Side chains at the interface of a nanobody and a VOC family protein

A tyrosine on a helix is the most distinctive residue of this site, with two small alanines just beyond it and a glutamate on another helix. The target is a VOC family protein from Paenibacillus, and the binder is a nanobody. Nothing here is measured by experiment: structures and binding outcomes are all computed predictions.

Target sequence: MFERIDTVFVRVPDLEAAKTWYMEVLGLALRWDNDHIAVLALGETPLTLMKTEASSFRPAAEAAFNFYVKDAEAAHRYLQAAGVEVSAVEEGEGVQWFLFQDHCGNALEVCSF

Starting nanobody: QVQLVESGGGMVQPGGSLRLSCAASGFTLGDFANSWVRRAPGKGPEWVSTIMAGNGATSYADSVKGRFTISRDNAKNTLYLQMNSLKPEDTALYYCTAFGHIEYGDELYPIAYWGQGTQVTVSS

Predicted starting complex, target first:
């Protein structure tokens, strides 16, 4: 019955600002968009930016998913160069991870193994 | 050879102004987003300002909004930070960065370049 996760949603108050940030900072390619969503390529499961009215927007306090990267320390240095607030790189059980926020304060997570 | 070189730091009294420069060589600065990041004594890195590669949109930390202005001169391959109404809290080592992605074959590779920093000291 359930076969796969089709997309992950990230809610944002300004779709055009979010498209710019995710495409330029995270390097995600735009698949397609309309006035309400922007679908960004990310491996086999895309990331979909979804517009939320600014008056009702609340940044996600916890990451609901994580990004896999080949090298967590390199990703950490990259995000710092981009001016992104990052947590310390944590390590355990052969996994490294850290938290960061997008431009509107949504919590996001990186892992490497 | 890729290089970012900051200059224009120095000592200034509170309320004063400085203009920082960051000269890029070995690559086109405007093909990347560029940031100023500062590190105050005994503290971790703090983001100051970014100018995006695409639409050239600028953004600022709340602590510097209205006082600092980021700009880029593509003809000179140089990033600037105009700092006005300086406060003692602005004392830090200021770094220039360039970041983004490059295509190599069918893949995108993240790139981050840092300068060595220029010291700004605001004191009486």
């Amino acid at each position: 019955m359930f076969e796969r996760i089709d997309t992950v949603f990230v809610r944002v108050p300004d779709l055009e600002a979010a498209k710019t940030w995710y495409m330029e900072v995270l390097g995600l390619a735009l698949r397609w968009d309309n006035d309400h969503i922007a679908v960004l390529a990310l491996g086999e499961t895309p990331l979909t930016l979804m517009k939320t009215e600014a008056s009702s927007f609340r940044p996600a306090a916890e990451a609901a998913f994580n990004f896999y990267v080949k090298d967590a320390e390199a990703a950490h240095r990259y995000l710092q160069a981009a001016g992104v607030e990052v947590s310390a790189v944590e390590e355990g059980e052969g996994v490294q991870w850290f938290l960061f926020q997008d431009h509107c304060g949504n919590a996001l997570e990186v892992c490497s193994f | 050879q890729v290089q970012l070189v900051e200059s224009g730091g120095g000592m200034v009294q509170p309320g004063g102004s400085l203009r920082l420069s960051c000269a890029a060589s070995g690559f086109t600065l405007g093909d990347f987003a560029n940031s100023w990041v500062r590190r105050a004594p005994g503290k971790g890195p703090e983001w100051v300002s970014t100018i995006m590669a695409g639409n050239g949109a600028t953004s600022y930390a709340d602590s510097v909004k209205g006082r600092f202005t980021i700009s880029r001169d593509n003809a000179k391959n140089t990033l600037y930070l105009q700092m006005n109404s300086l406060k003692p809290e602005d004392t830090a080592l200021y770094y220039c960065t360039a970041f983004g992605h490059i295509e190599y074959g069918d893949e995108l590779y993240p790139i981050a370049y840092w300068g060595q920093g220029t010291q700004v000291t605001v004191s009486s």

Numbering runs sequentially along each chain, without an antibody scheme. At the start, the binder's CDR2 loop meets target Glu24, while CDR3 covers target Leu26, Gly27, Tyr78, Ala81 and Ala82. Each trial makes replacements in the incumbent, the best design so far, and is judged against it.

Q: Binder Ala53, in CDR2, hydrogen-bonds to target Glu24 through its backbone. Evaluate A53T: is the predicted binder better, worse or equivalent?

A: Far better. Thr53 keeps the backbone bond and adds one from its side chain, and a hydroxyl donating to the carboxylate probably explains the gain. A53T becomes the incumbent.

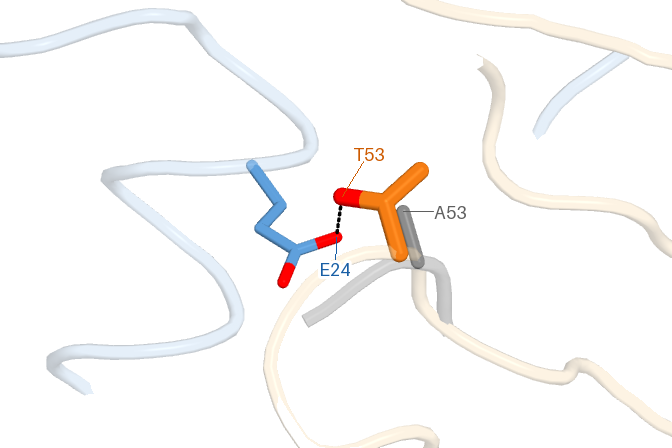
A53T beside target Glu24, with the old side chain gray, the new one orange and target residues blue. Only one of the repeated predictions is pictured each time, with dashes for its possible hydrogen bonds; the text counts only contacts that most of the models share.

Q: Binder Ser35, in CDR1, grazes target Ala81 and Ala82, while Phe99, in CDR3, rests against both and against Tyr78. Should we expect S35Y/F99L to boost binding?

A: No, expect a steep decline. The variant finds no reliable pose. Tyrosine may crowd the alanines, or leucine may cover them less well than a ring, but the effects cannot be separated.

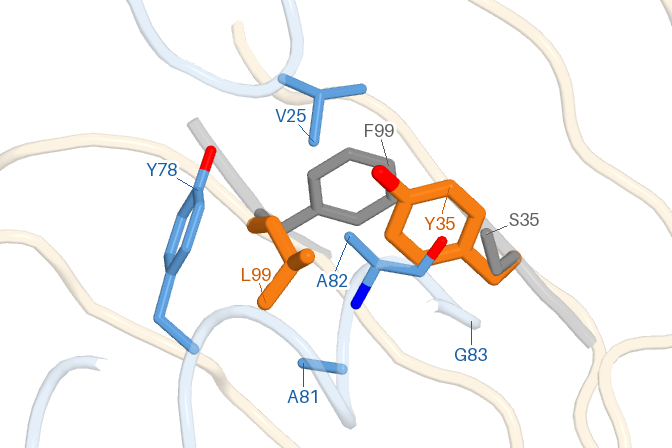
S35Y/F99L overlaid on the earlier pose, near target Tyr78, Ala81 and Ala82.

Q: Binder Thr53 bonds to target Glu24, and Leu108 in CDR3 brushes target Gly27. Would you expect T53A/L108K to help the binder engage?

A: No, it should hinder engagement. Lys108 hydrogen-bonds to the Gly27 backbone, but Ala53 hardly reaches Glu24. The new bond apparently fails to repay that loss.

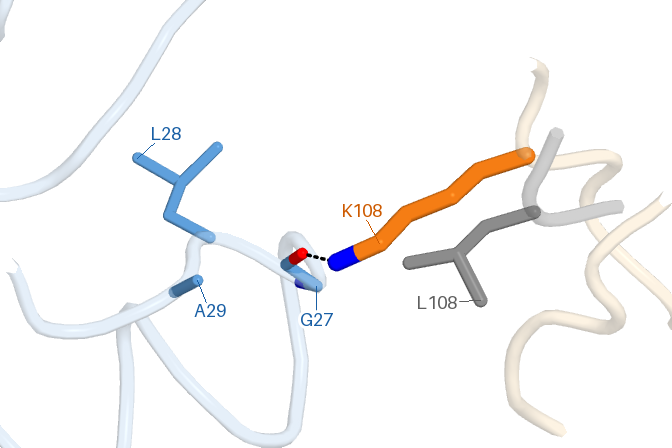
L108K beside target Gly27, Leu28 and Ala29.

Q: In CDR3, His101 lies against target Leu26, Gly27 and Tyr78, and Pro110 also meets Tyr78. Can you tell me whether H101F/P110D loses or gains predicted affinity?

A: It loses a great deal, and no credible complex emerges. Aspartate may put an unwelcome charge against the tyrosine, and phenylalanine lacks histidine's polar nitrogens. Either could be responsible.

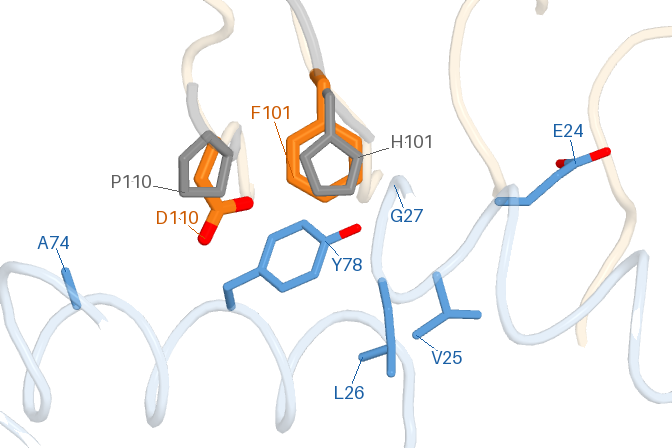
H101F/P110D overlaid on the earlier pose, near target Leu26, Gly27 and Tyr78.

Q: Binder Phe99 covers target Tyr78, Ala81 and Ala82, while binder Leu108 skims target Gly27. Does F99R/L108D lose affinity in the model?

A: Yes, the predicted loss is large, and the binder's placement becomes uncertain. Burying arginine on a nonpolar patch is a plausible cause, though the aspartate may contribute.

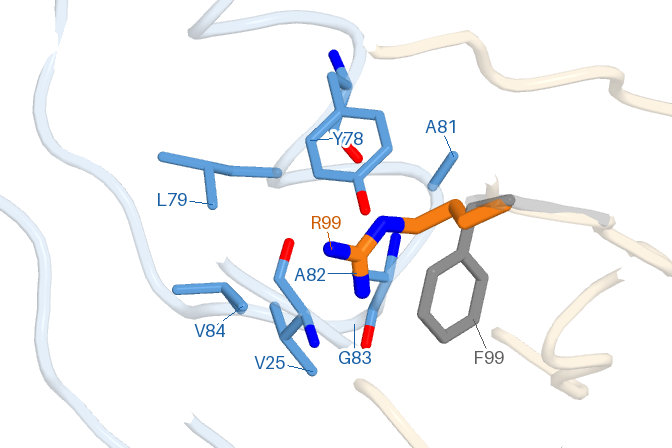
F99R overlaid on the earlier pose, near target Tyr78, Ala81 and Ala82.

Q: Gly54, in CDR2, makes only glancing contact with target Glu24. How does G54S rate in predicted binding: better, worse or equivalent?

A: About equivalent, so the incumbent stays. Ser54 bonds to Glu24 through both backbone and side chain. With binder Thr53 already serving that carboxylate, another hydroxyl may add little.

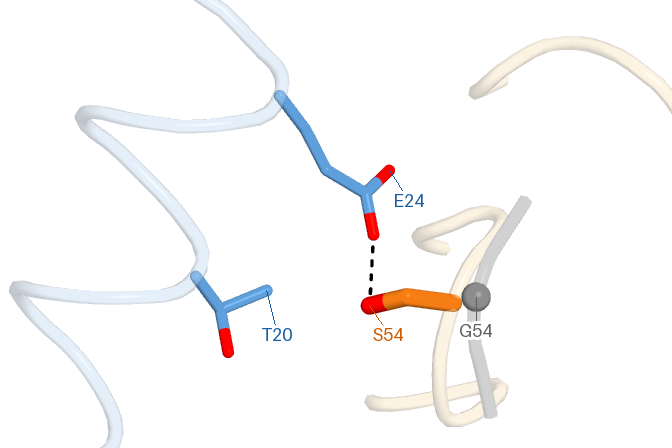
G54S beside target Thr20 and Glu24.

Q: Return to binder Phe99, seated on target Tyr78, Ala81 and Ala82. Should we expect F99T alone to boost binding?

A: No, expect a sharp decline, with no dependable pose. This isolates position 99: a short, branched, partly polar side chain probably cannot span the surface that the ring covers.

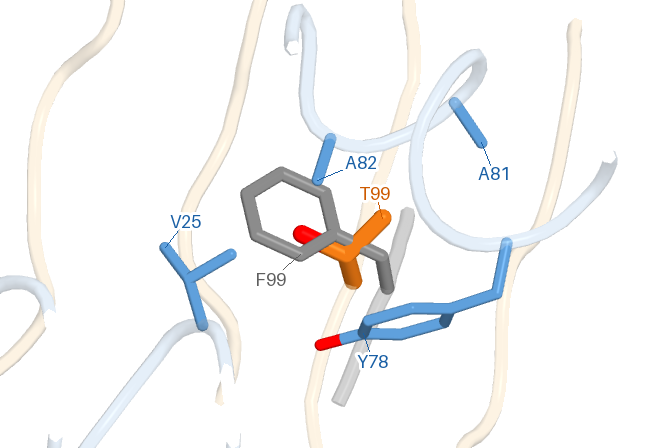
F99T with target Val25, Tyr78, Ala81 and Ala82.

Q: Tyr104, in CDR3, has no lasting contact with the target. Would you expect Y104I to help engagement?

A: No, predicted engagement seems unaffected. Ile104 makes no lasting contact either, which likely explains the tolerance. The replacement is not kept.

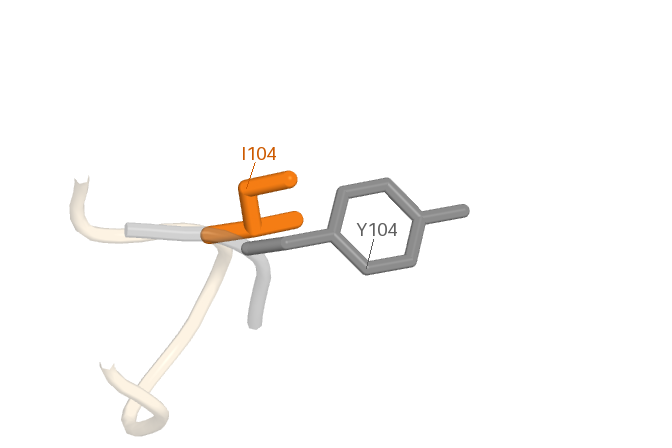
Y104I, with no target residue near enough to draw.

Q: Serine is smaller still than threonine. Does F99S, which removes the binder's ring from target Tyr78, Ala81 and Ala82, gain or lose predicted affinity?

A: It loses heavily, and the model cannot place the binder with confidence. As with threonine, lost nonpolar packing is the likely reason.

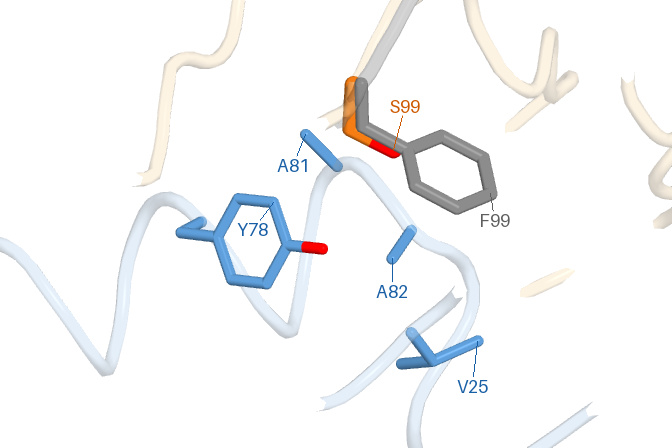
F99S with target Val25, Tyr78, Ala81 and Ala82.

Q: Ala33, in CDR1, lightly touches target Glu24, which binder Thr53 holds by backbone and hydroxyl. Does A33G/T53A lose predicted affinity?

A: No, it gains, and becomes the incumbent. Gly33 has no steady contact, Ala53 keeps only the backbone bond, and a salt bridge from binder Glu107 to target Lys70 disappears, so the contacts do not explain the result. Yet this design is simply the start plus A33G, which credits glycine with the advance over the start. Perhaps removing a methyl lets the loops settle around Glu24.

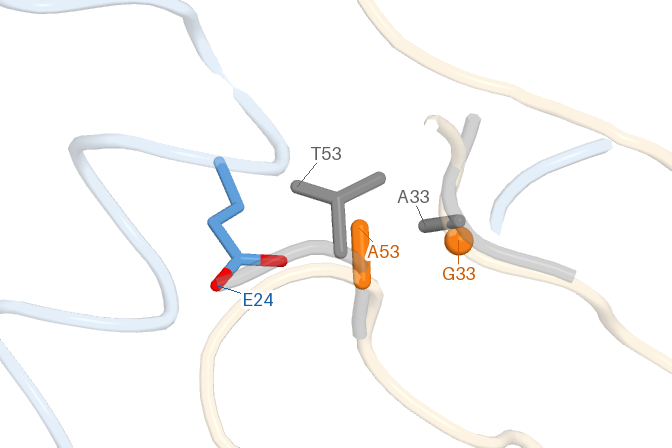
A33G/T53A beside target Glu24.

Q: Thr97, in CDR3, touches target Ala81 and hydrogen-bonds to its backbone, while binder Phe99 covers Tyr78 and both alanines. Evaluate T97V/F99Y: better, worse or equivalent?

A: A worse binder, by prediction. Val97 still touches Ala81 but cannot make the bond, and Tyr99 bonds to target Glu24 while leaving Ala81. Binder Asn55 now meets target Thr20, and binder His101 bonds to the Glu24 backbone, but binder Ala112 and Trp114 lose target Tyr78 and Gln80 respectively. The binder seems to shift toward one helix at the other's expense.

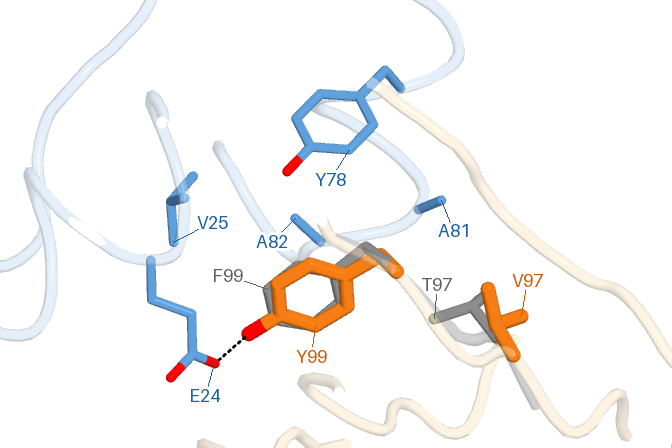
T97V/F99Y with target Glu24, Tyr78, Ala81 and Ala82.

Q: In CDR3, Gly100 grazes target Glu24 and Tyr78, and Ile111 just reaches Tyr78. Should we expect G100L/I111G to boost binding?

A: No, expect a large decline, with no convincing pose. Such faint contacts hardly account for it. Adding bulk at one position and removing it at the other may disturb the loop's shape.

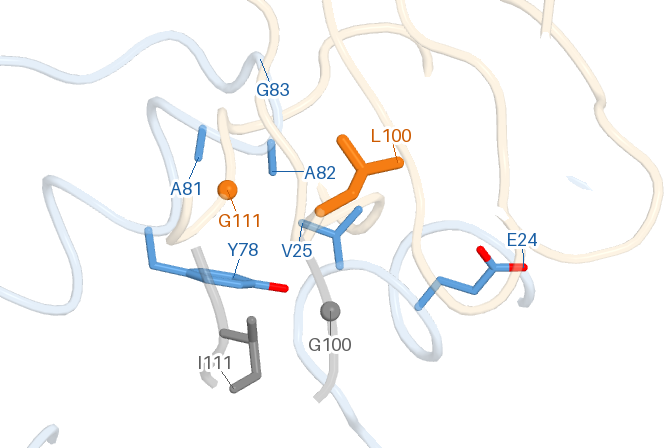
G100L/I111G overlaid on the earlier pose, near target Glu24, Val25 and Tyr78.

Q: Binder Thr97 sits against target Ala81 and bonds to its backbone. Would you expect T97W to help engagement?

A: No, it should hinder it severely. No trustworthy pose remains. Tryptophan removes the hydroxyl and is probably too large to fit so close to the helix.

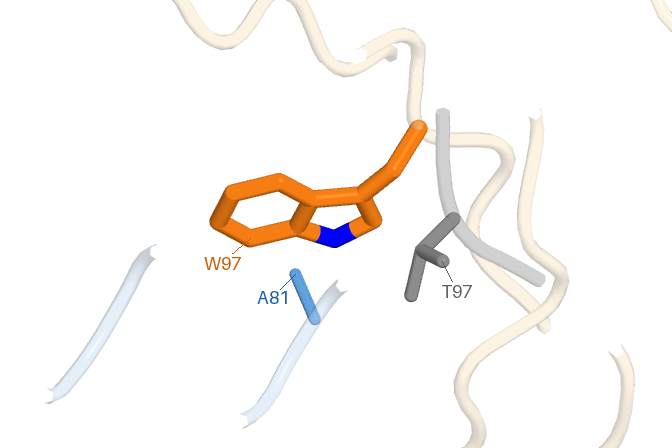
T97W beside target Ala81.

Q: Leu29, in CDR1, has no persistent target contact, and binder Gly54 now bonds to target Glu24 through its backbone. Could you tell me whether L29I/G54S loses or gains affinity?

A: It is predicted to gain, and both replacements enter the incumbent. Ile29 also stays out of steady contact, while Ser54 adds a side-chain bond to Glu24. G54S makes little difference in the earlier design with Ala33 and Thr53, so its hydroxyl may matter more once the threonine is gone. An indirect effect of Ile29 is also possible.

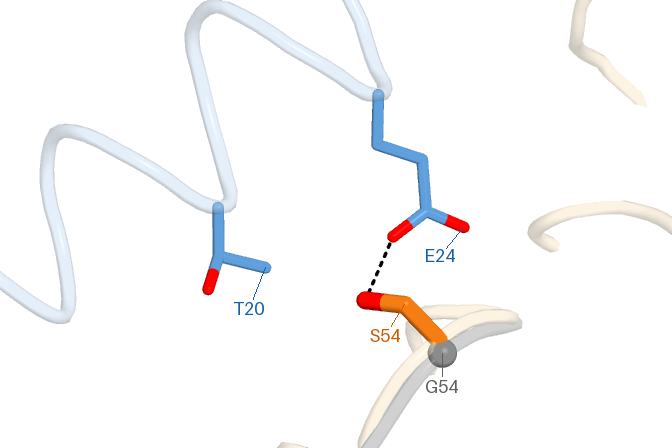
G54S with target Thr20 and Glu24.

Q: Binder Ser35 now hydrogen-bonds to the backbone of target Ala81. Does S35D lose predicted affinity?

A: Yes, a great deal, and the pose is no longer reliable. Serine probably donates to a carbonyl oxygen, whereas a charged aspartate cannot donate and would be costly to bury.

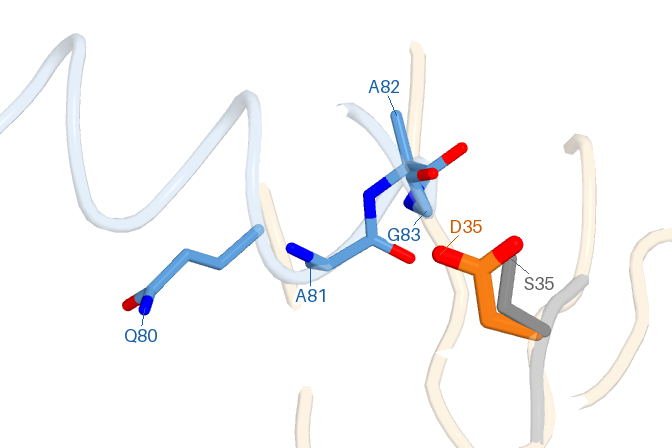
S35D overlaid on the earlier pose, near target Gln80, Ala81, Ala82 and Gly83.

Q: Binder Phe99 lies on target Tyr78, Ala81 and Ala82, and its neighbour Gly100 skims target Glu24 and Tyr78. Is F99W/G100L a better, worse or equivalent binder in the model?

A: Worse. Trp99 keeps the old contacts, reaches target Glu24 and Val25, and bonds to the Ala81 backbone, while Leu100 only brushes Tyr78. Binder His101 gains a bond to Tyr78, and binder Leu108 settles on target Gly27. These added contacts do not explain the decline, which may reflect strain from either larger residue.

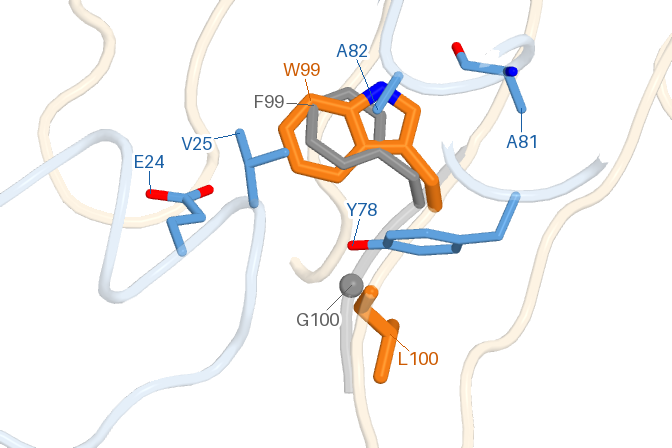
F99W/G100L with target Glu24, Val25, Tyr78, Ala81 and Ala82.

The best design of the series carries L29I/A33G/G54S and is predicted to bind far better than the start, with a confidently modelled interface.

Its sequence: QVQLVESGGGMVQPGGSLRLSCAASGFTIGDFGNSWVRRAPGKGPEWVSTIMASNGATSYADSVKGRFTISRDNAKNTLYLQMNSLKPEDTALYYCTAFGHIEYGDELYPIAYWGQGTQVTVSS

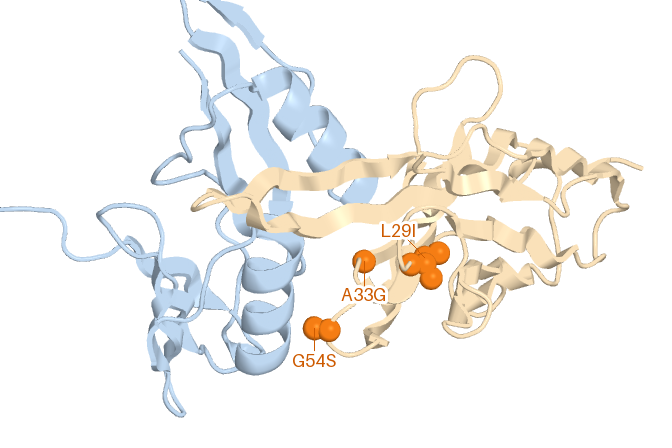
The final complex, with the target pale blue, the binder pale orange and the side chains that differ from the start as orange spheres.

What does this target want from a binder? The predictions favor phenylalanine at binder position 99, lying over target Tyr78, Ala81 and Ala82. Small polar residues there fare very badly, and variants with larger aromatics, tested only alongside other replacements, keep a pose but fall behind. Binder His101, Pro110 and Ala112 complete the packing around Tyr78, while framework Trp47 covers target Gly83 and framework Trp114 covers target Gln80 and Ala81.

The predictions also favor small hydroxyl side chains: binder Ser35 and Thr97 for the target's Ala81 backbone, and a donor in CDR2 for target Glu24. In the best design that donor is Ser54, supported by backbone bonds, by binder Met52 against target Trp21 and Glu24, and by binder Asn55 bonding to target Thr20. Glycine is preferred to alanine at binder position 33. The replacements to avoid are those found in the poorest variants: charge at binder positions 35, 99 or 110, bulk at 35 or 97, and changes likely to reshape CDR3.